Mutating a minibinder against a Pseudomonas aeruginosa Hpt domain-containing protein

Target sequence: MEAITGGEPAALQRLLETLLASSRDDRTRLAELLELADLQGVAELAHRIKGAARVVGSSLLVESCSCLEKACQNPSESSERIANLASSLEGRLSAFEISISTELAKL

Starting binder, 88 residues: SNEFSEEERRLIKELAKKLKDIAKKNPPLKKTRKKFVKVVKSGKLDADELEKILDEIVDIIFESGEIGKVDGRLLLQILLIIQRKLQQ

Structure prediction before any mutation:
């Protein structure tokens, strides 16, 4: 989060609102892709989330995205492990959203 | 079918310009920035092509330890714009 804070408050507010909406959509999309058993879709989603996480400096979110992405690309990976990693990513996204909401409240 | 707006195009051009100084001492980034500039100058911004280029840029900058030197707000804004285009 620190990597993008500072600067003009109104511009930061709009960016954080967009990021919050994007994270909520990602959690919904993750659940949809898992229900469809679309592991390629899950890996692609995790990869896109990882890119944003790297820019904002959320190392825990980066790690969670990397683990899930790798698991989805491994043909030997169990569906149980993928479900556990996806649940972990969902929890990390939820915590990330709380952090964004906290920053928005300061504006 | 979702074309980039004039404001979105301006932001994308601004990012390309801001990467120039970082790229001077980072040969992989200099190479990828040249691809980015070429796409921007073509006037035909394809979201799939931009996504691949920006993904490569983020990987290079992050792995070289230079993520703190980049305009993080601008980069994040553009990543989210492209994500929206691709998810339509």
């Amino acid at each position: 989060m620190e990597a993008i804070t500072g600067g003009e408050p109104a511009a930061l507010q709009r960016l954080l609102e967009t990021l919050l909406a994007s994270s909520r959509d990602d959690r919904t999309r993750l659940a949809e892709l898992l229900e469809l058993a679309d592991l390629q879709g899950v890996a692609e989603l995790a990869h896109r989330i990882k890119g944003a996480a790297r820019v904002v400096g959320s190392s825990l979110l980066v790690e969670s995205c990397s683990c899930l992405e790798k698991a989805c690309q491994n043909p030997s990976e169990s569906s149980e492990r993928i479900a556990n990693l996806a649940s972990s990513l969902e929890g990390r996204l939820s915590a990330f959203e709380i952090s964004i909401s906290t920053e928005l409240a300061k504006l | 079918s979702n074309e980039f707006s004039e404001e979105e195009r301006r932001l994308i051009k601004e990012l390309a310009k801001k990467l120039k100084d970082i790229a001077k001492k980072n040969p992989p980034l200099k190479k990828t920035r040249k691809k980015f500039v070429k796409v921007v100058k073509s006037g035909k911004l394809d979201a799939d092509e931009l996504e691949k280029i920006l993904d490569e840029i983020v990987d290079i900058i992050f792995e070289s330890g230079e993520i703190g030197k980049v305009d993080g707000r601008l980069l994040l804004q553009i990543l989210l714009i492209i994500q929206r285009k691709l998810q339509q």

All structures and binding outcomes here are computed predictions rather than measurements.

1. Binder Val58, in helix 3, rests against target Arg54. In helix 4, binder Leu76 nestles among target Ile4, Leu15, Leu19, Ala52 and Val56, while binder Leu80 meets target Thr18 and Leu19. With V58R+L76V+L80Y, would the complex be more or less stable? Far less stable, by prediction, and no reliable binding arrangement emerges. Shortening one leucine and enlarging the other may spoil a close hydrophobic fit, but the mutations cannot be judged separately. The starting design remains the incumbent.

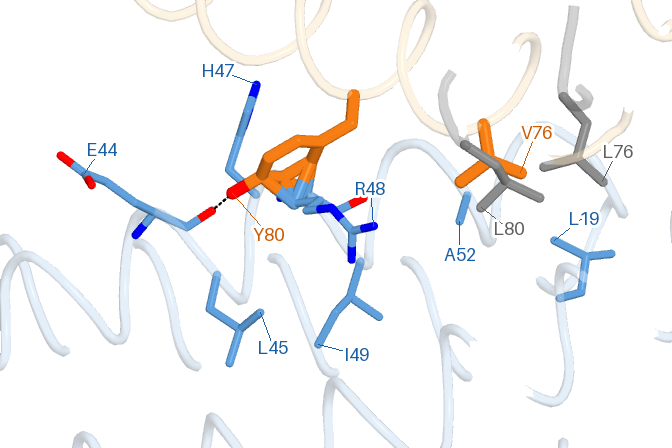
L76V+L80Y near target Leu19, Arg48 and Ala52, with old side chains gray, new ones orange and target residues blue. Each close-up shows one of several predicted models, with close polar atoms joined by dashes; the description keeps to bonds found in a majority of the models.

2. Binder Arg73, in helix 4, hydrogen-bonds to the backbone of target Ile4 and Gly6 and touches Ile4, Gly7, Leu12 and Leu15. How does R73E affect binding? Unfavourably: predicted binding suffers. Glutamate still touches target Ile4 and Leu15 and finds the Gly7 backbone, but loses the original hydrogen bonds and Leu12. The shorter, acidic side chain seems a poorer match for this surface.

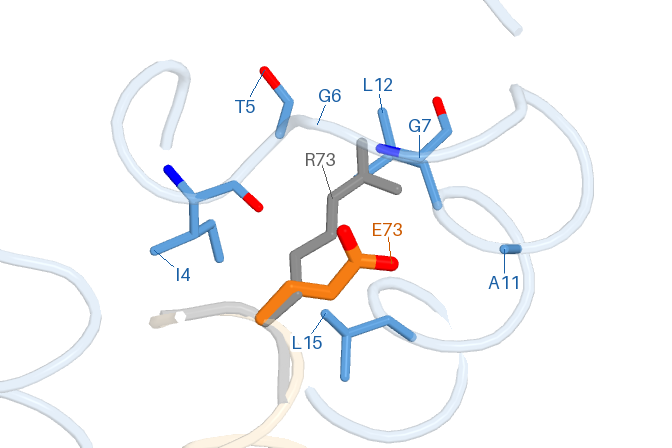
R73E beside target Ile4, Gly6, Gly7 and Leu15.

3. Binder Arg73, Leu76 and Leu80 form a stripe along helix 4, running from target Ile4 past Leu15 to Thr18 and Leu19. Would R73K+L76N+L80M beat the incumbent? Probably not; it is predicted to fall far short, with no dependable placement on the target. Lysine keeps the charge and methionine stays hydrophobic, so suspicion falls on the polar asparagine, though it is not tested alone.

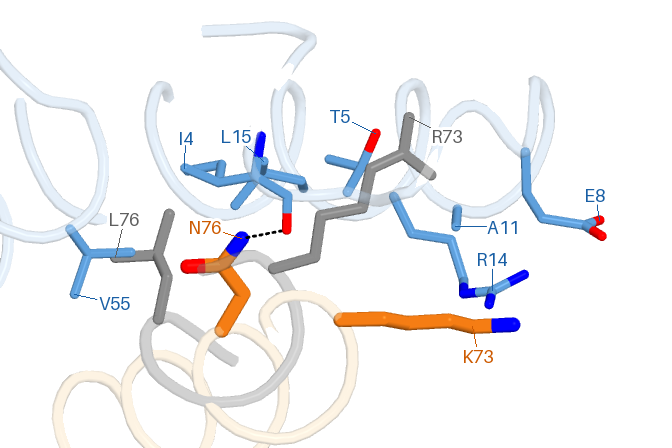
R73K+L76N with target Ile4, Arg14, Leu15 and Val55.

4. Binder Leu76 is surrounded by nonpolar target side chains, including Leu15, Leu19 and Val56. If we make L76K, do we lose affinity? Yes, predicted affinity falls steeply, and the binder has no convincing position on the target. This time a single mutation is responsible. Burying lysine's charge would likely strip away its water without supplying an acidic partner.

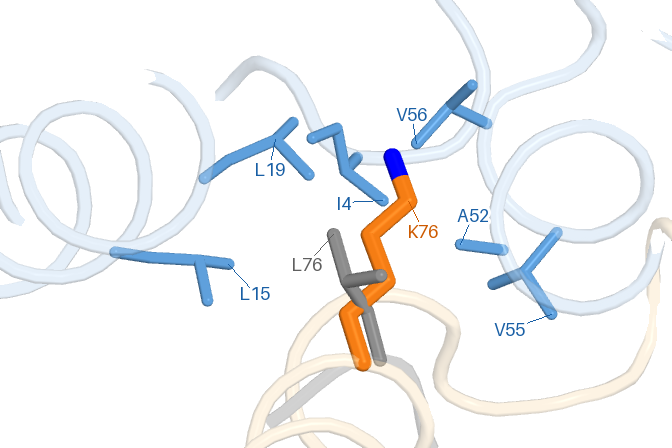
L76K laid onto the earlier design's pose, among target Leu15, Leu19, Ala52 and Val56.

5. On helix 3, binder Asp55 hydrogen-bonds to target His47, binder Asp59 forms a salt bridge with target Arg54, and binder Phe62 leans on the same arginine. Is the interaction likely to be reinforced by D55W+D59P+F62Y? No, it is likely to be badly undermined, and the predicted complex is too uncertain to read. Proline within a helix disrupts backbone hydrogen bonding, and tryptophan needs much more room than aspartate; either could contribute.

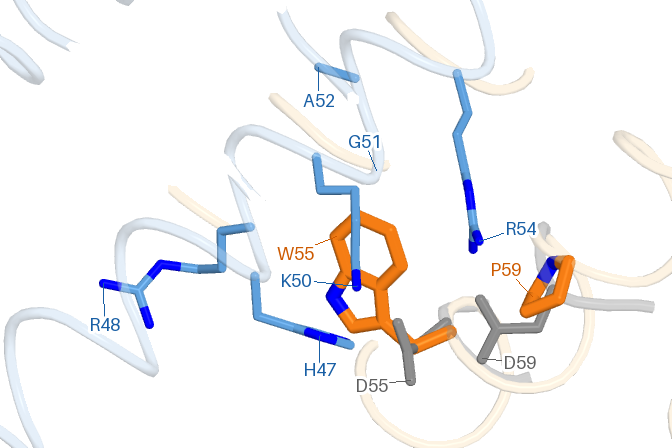
D55W+D59P laid onto the earlier design's pose, near target His47 and Arg54.

6. Binder Leu80 lies against target Thr18 and Leu19. Would L80H hurt the binder's grip? Yes, it is expected to weaken binding greatly. Histidine keeps Thr18 but loses Leu19, and new contacts from binder Ile67 and Leu76 to target Val55 do not compensate. A flat, polar ring probably fits here less well than a branched aliphatic side chain.

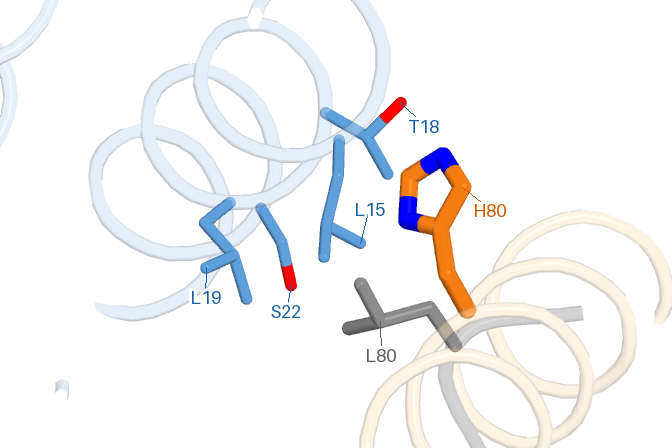
L80H facing target Thr18, Leu19 and Ser22.

7. Take binder Leu80 again, with its target neighbours Thr18 and Leu19. Would L80Y alone make the complex more or less stable? Less stable in the prediction, though less drastically than with histidine. Tyrosine retains both neighbours and reaches target Ser22. Binder Ile67 and Leu76 gain target Val55, but Leu76 slips off target Leu15 and binder Arg73 leaves target Gly7. The ring may fit only by displacing the surrounding interface.

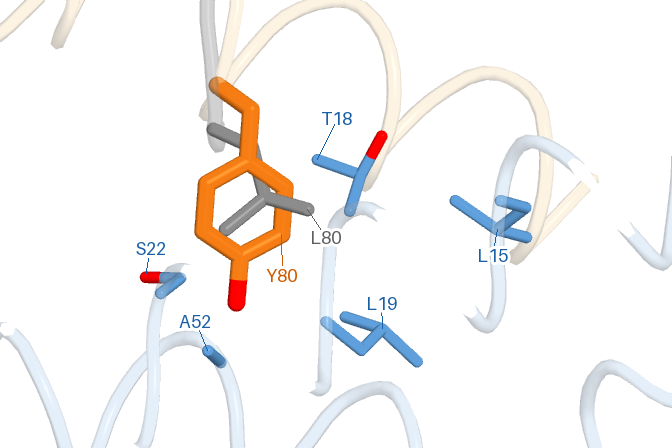
L80Y with target Leu15, Thr18, Leu19 and Ser22.

8. Binder Asp59 pairs with target Arg54, binder Leu75 in helix 4 touches target Val55, and binder Leu80 covers target Thr18 and Leu19. What is the effect of D59E+L75Y+L80A? Strongly unfavourable for predicted binding, with no trustworthy docking. Glutamate preserves the charge, so crowding by tyrosine or a gap left by alanine seems the likelier cause.

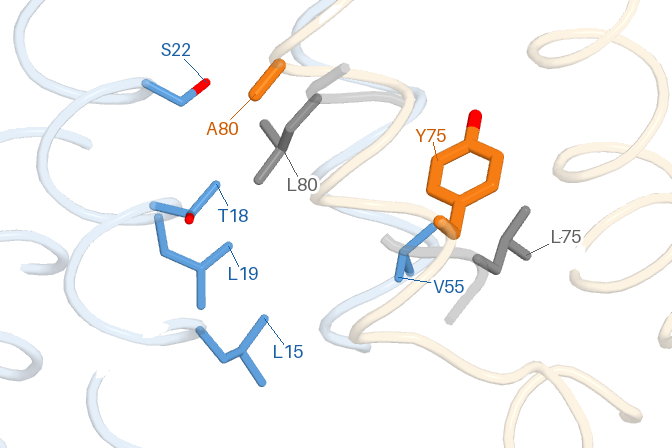
L75Y+L80A near target Thr18, Leu19 and Val55.

9. Binder Gly72, near the start of helix 4, only grazes target Ile4 and Val55. Would G72R outdo the incumbent? Most likely, yes: predicted binding improves. Arginine touches target Ala3 and Val55 and hydrogen-bonds to the backbone of Arg54 and Val55. Binder Gln77 also gains target Leu15, while binder Arg73 loses target Gly7. A long hydrogen-bond donor apparently uses space that glycine left empty. This mutant becomes the incumbent.

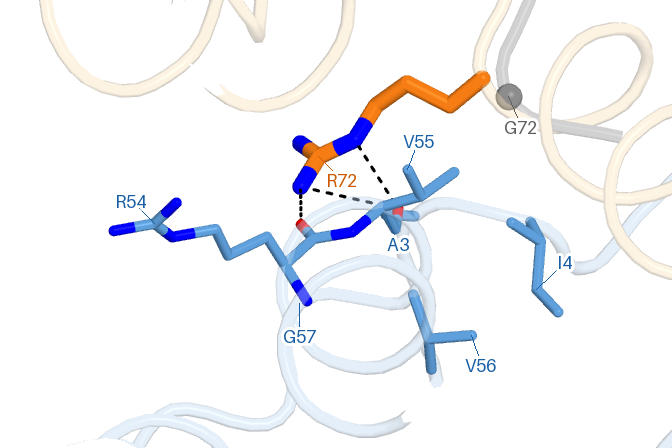
G72R beside target Ala3, Arg54 and Val55.

10. Binder Val58 now touches target Gly51 and Val55, binder Phe62 rests on target Arg54, and binder Leu76 meets target Ile4, Leu15, Leu19 and Val56. Does V58P+F62W+L76R cost affinity? Yes, a great deal by prediction, and no credible complex forms. A charge at position 76 recalls L76K, although proline within helix 3 and the larger ring could add to the damage.

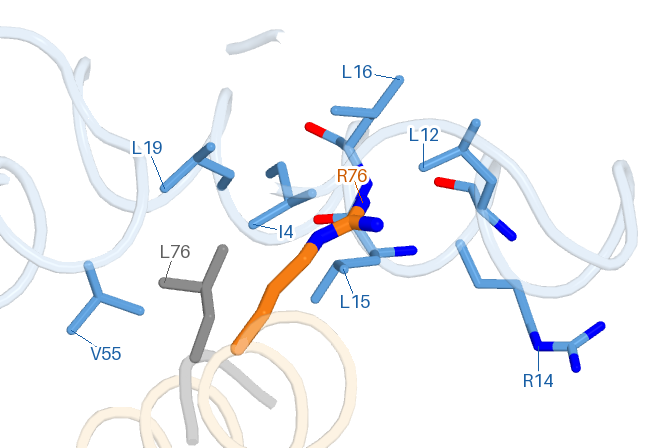
L76R laid onto the earlier design's pose, among target Ile4, Leu15 and Leu19.

11. Binder Leu80 still contacts target Thr18 and Leu19. Is L80W likely to reinforce the interaction? No, the prediction has it severely undermined. Tryptophan holds only Thr18. Binder Arg72 and Leu76 pick up target Ile4 and Val55, respectively, but Arg72 loses its bond to the target Arg54 backbone and binder Gln77 leaves target Leu15. Every ring tried alone here fares worse than leucine, suggesting that shape matters more than bulk.

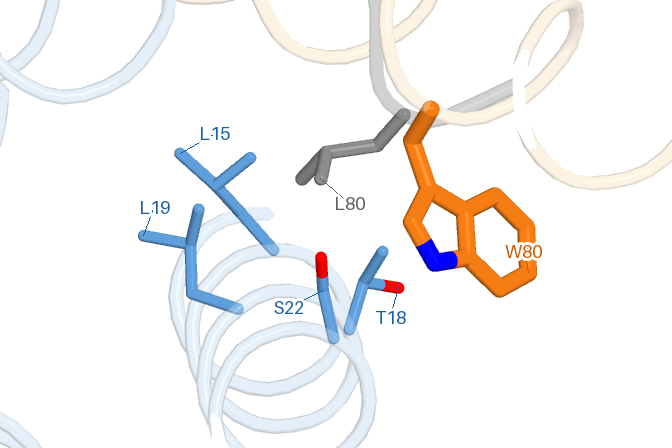
L80W against target Leu15, Thr18 and Leu19.

12. Binder Glu63, in helix 3, forms a salt bridge with target Arg54 in the incumbent. Would E63G loosen the grip? No, predicted binding holds about steady, although glycine makes no lasting target contact. The bridge seems to contribute little, perhaps because water competes for both charges. The mutation is not carried forward.

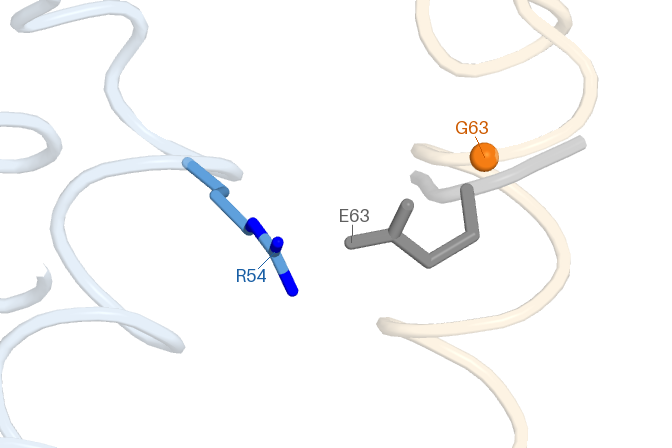
E63G and target Arg54.

13. Binder Glu63 pairs with target Arg54, and binder Leu76 fills the space by target Ile4, Leu15, Leu19 and Val56. Would E63D+L76A leave the complex more or less stable? Less stable, as modelled. Aspartate scarcely reaches target Arg54, alanine only brushes target Leu15, Val55 and Val56, and binder Gln77 loses target Leu15. Since removing the Glu63 side chain was tolerated, the missing leucine bulk is the likelier explanation.

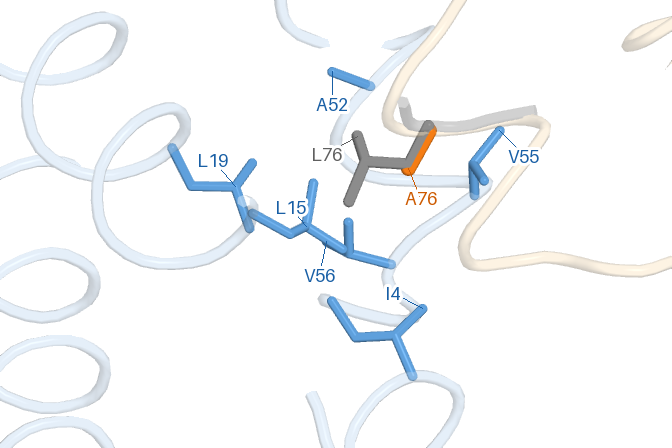
L76A amid target Leu15, Leu19, Val55 and Val56.

14. Binder Asp59 now hydrogen-bonds to target His47 besides its salt bridge to Arg54, which binder Phe62 also touches. How does D59V+F62Y affect binding? Favourably: predicted binding improves. Valine hardly meets target Arg54, while tyrosine keeps it and extends to target Val62. Binder Ile67, Arg73 and Leu79 gain target Val55, Gly7 and Gly51, respectively. Binder Glu63 loses its salt bridge, and binder Arg72 gives up its side-on contact with target Val55 and its bond to the Arg54 backbone. Broader packing may outweigh the lost polar links, but neither mutation can claim the credit alone. Both enter the incumbent.

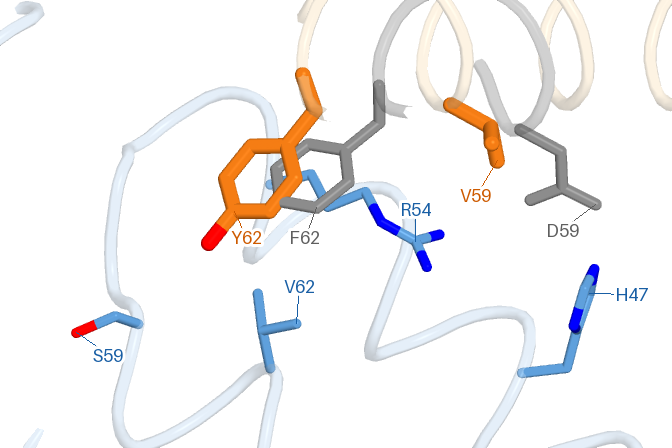
D59V+F62Y with target His47, Arg54 and Val62.

15. Binder Ile67, in the loop before helix 4, touches target Val55. Binder Arg73 bonds to the target Ile4 and Gly6 backbone and lies along Gly7, Leu12 and Leu15. Would I67Q+R73W surpass the incumbent? Probably not; its predicted binding is far weaker. Glutamine disengages, and tryptophan touches target Ile4 and Leu15 without the hydrogen bonds. Binder Tyr62 trades target Val62 for Val55, and binder Arg72 loses target Ala3. A polar loop residue and a bulky ring may both disturb the fit.

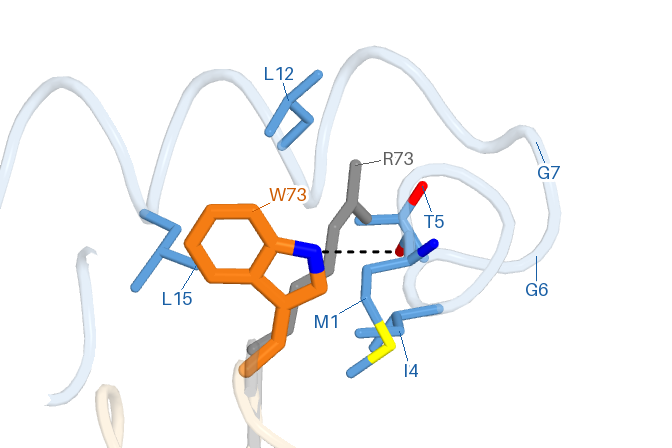
R73W near target Ile4, Gly6 and Leu15.

16. Binder Tyr62 spans target Arg54 and Val62, binder Arg73 holds the target backbone at Ile4 and Gly6, and binder Leu80 meets target Thr18 and Leu19. Do we lose affinity with Y62Q+R73N+L80N? Yes, computed affinity drops sharply, and the binder's placement is unresolved. Smaller polar amides probably sacrifice too much packing, particularly at position 80, though the individual effects are unknown.

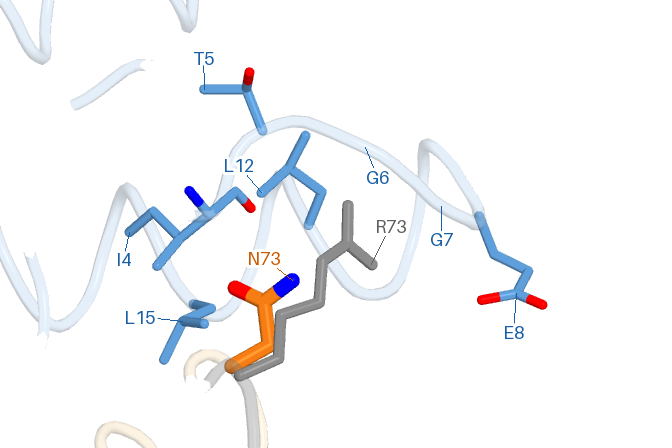
R73N laid onto the earlier design's pose, beside target Ile4, Gly6 and Leu12.

17. Binder Arg73 bonds to target Ile4 and Gly6, binder Leu76 touches target Leu15, Leu19, Ala52 and Val56, and binder Leu86, late in helix 4, has no persistent partner. Should R73V+L76I+L86K reinforce the interaction? No, it is predicted to be greatly undermined. Valine touches only target Leu15, isoleucine exchanges target Ala52 and Val56 for Val55, and lysine stays unengaged. Binder Val59 and Arg72 gain target Arg54 and Val55, but binder Asp55, Arg72 and Leu79 lose target His47, Ala3 and Gly51. Branching close to the backbone may suit this helix poorly, although no mutation is isolated.

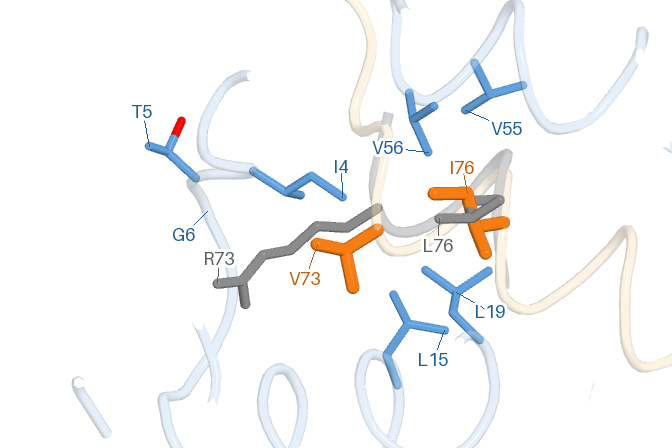
R73V+L76I with target Ile4, Leu15, Leu19 and Val55.

18. Binder Tyr62 rests on target Arg54 and Val62, while binder Arg84, in helix 4, skims target Thr18. Would Y62D+R84T hurt the grip? No, binding is expected to stay about level. Aspartate loses target Val62 but touches Arg54 and forms a salt bridge with it; threonine makes no regular contact. Binder Arg72 recovers its contact with target Val55 and its bond to the Arg54 backbone. These polar gains may offset the lost ring. The incumbent stays.

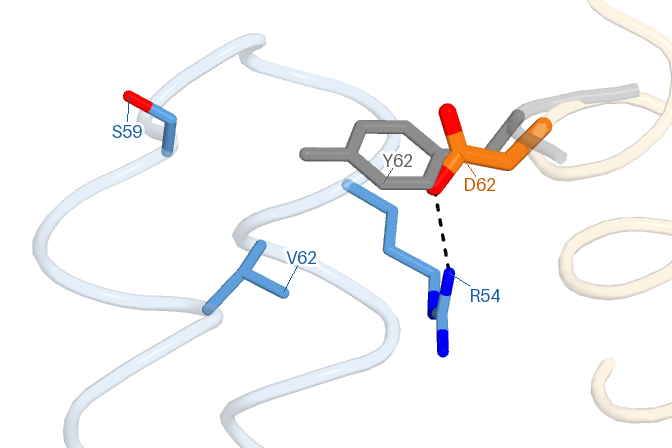
Y62D beside target Arg54, Ser59 and Val62.

19. Binder Val58 touches target Arg54 and Val55, binder Ile67 also meets that valine, and binder Arg73 bonds to the target Ile4 and Gly6 backbone while contacting Gly7, Leu12 and Leu15. Would V58I+I67M+R73P make the complex more or less stable? More stable, the prediction says. Isoleucine and methionine keep their predecessors' partners, and proline touches only target Ile4. Binder Val59 gains target Arg54, while binder Leu76 and Leu80 lose target Val56 and Thr18. The contacts do not explain the gain. Proline may steady the first turn of helix 4, or the larger isoleucine and flexible methionine may fit more snugly. All three are kept.

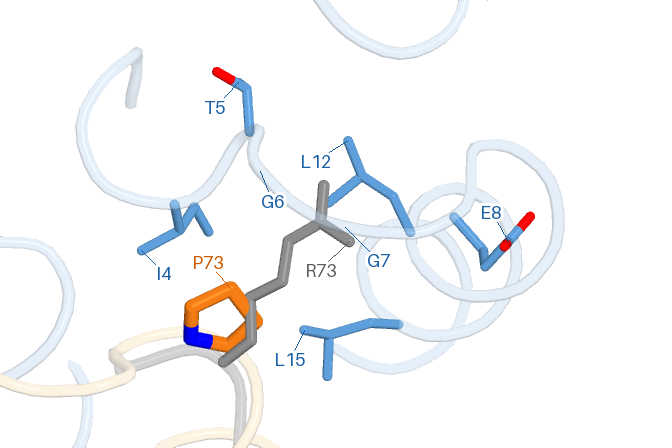
R73P with target Ile4, Gly6, Leu12 and Leu15.

This last mutant is the best overall. It carries V58I+D59V+F62Y+I67M+G72R+R73P, has a confidently modelled interface and is predicted to bind far better than the starting design.

Final binder: SNEFSEEERRLIKELAKKLKDIAKKNPPLKKTRKKFVKVVKSGKLDADELEKILDEIIVIIYESGEMGKVDRPLLLQILLIIQRKLQQ

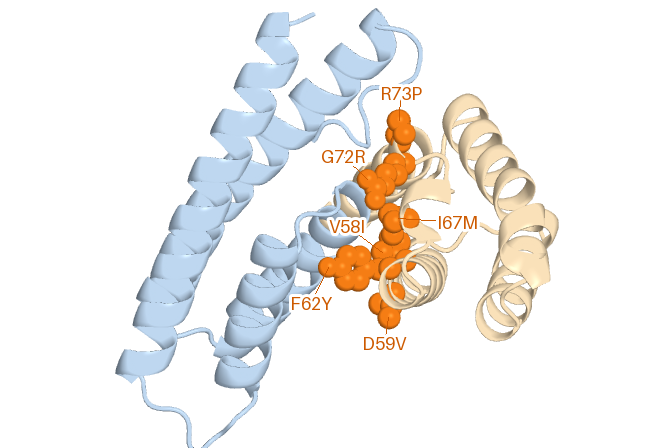
The final complex, with the target pale blue, the binder pale orange and side chains that differ from the start as orange spheres.

The predictions favour a hydrophobic face on binder helix 4. Leucine is preferred at position 76, against target Leu15, Leu19 and Ala52, and at position 80, against target Leu19. Binder Leu75 and Leu79 extend that face over target Val55, Gly51 and Ala52. At its ends, binder Arg72 and Gln83 hydrogen-bond to the backbone of target Val55 and Arg48, respectively; Arg72 is the only gain traced to a single mutation.

Around target Arg54 and Val55, the predictions favour nonpolar side chains at binder positions 58, 59 and 67, with tyrosine at 62, although these arrive in combinations. Salt bridges to target Arg54 appear optional, and aspartate at 62 is tolerated alongside R84T. Position 73 is selective: arginine outperforms glutamate, yet proline serves in the best combination.

The predictions argue against charge or lost bulk at binder position 76, against rings at 80 and, less certainly, against proline in the middle of helix 3.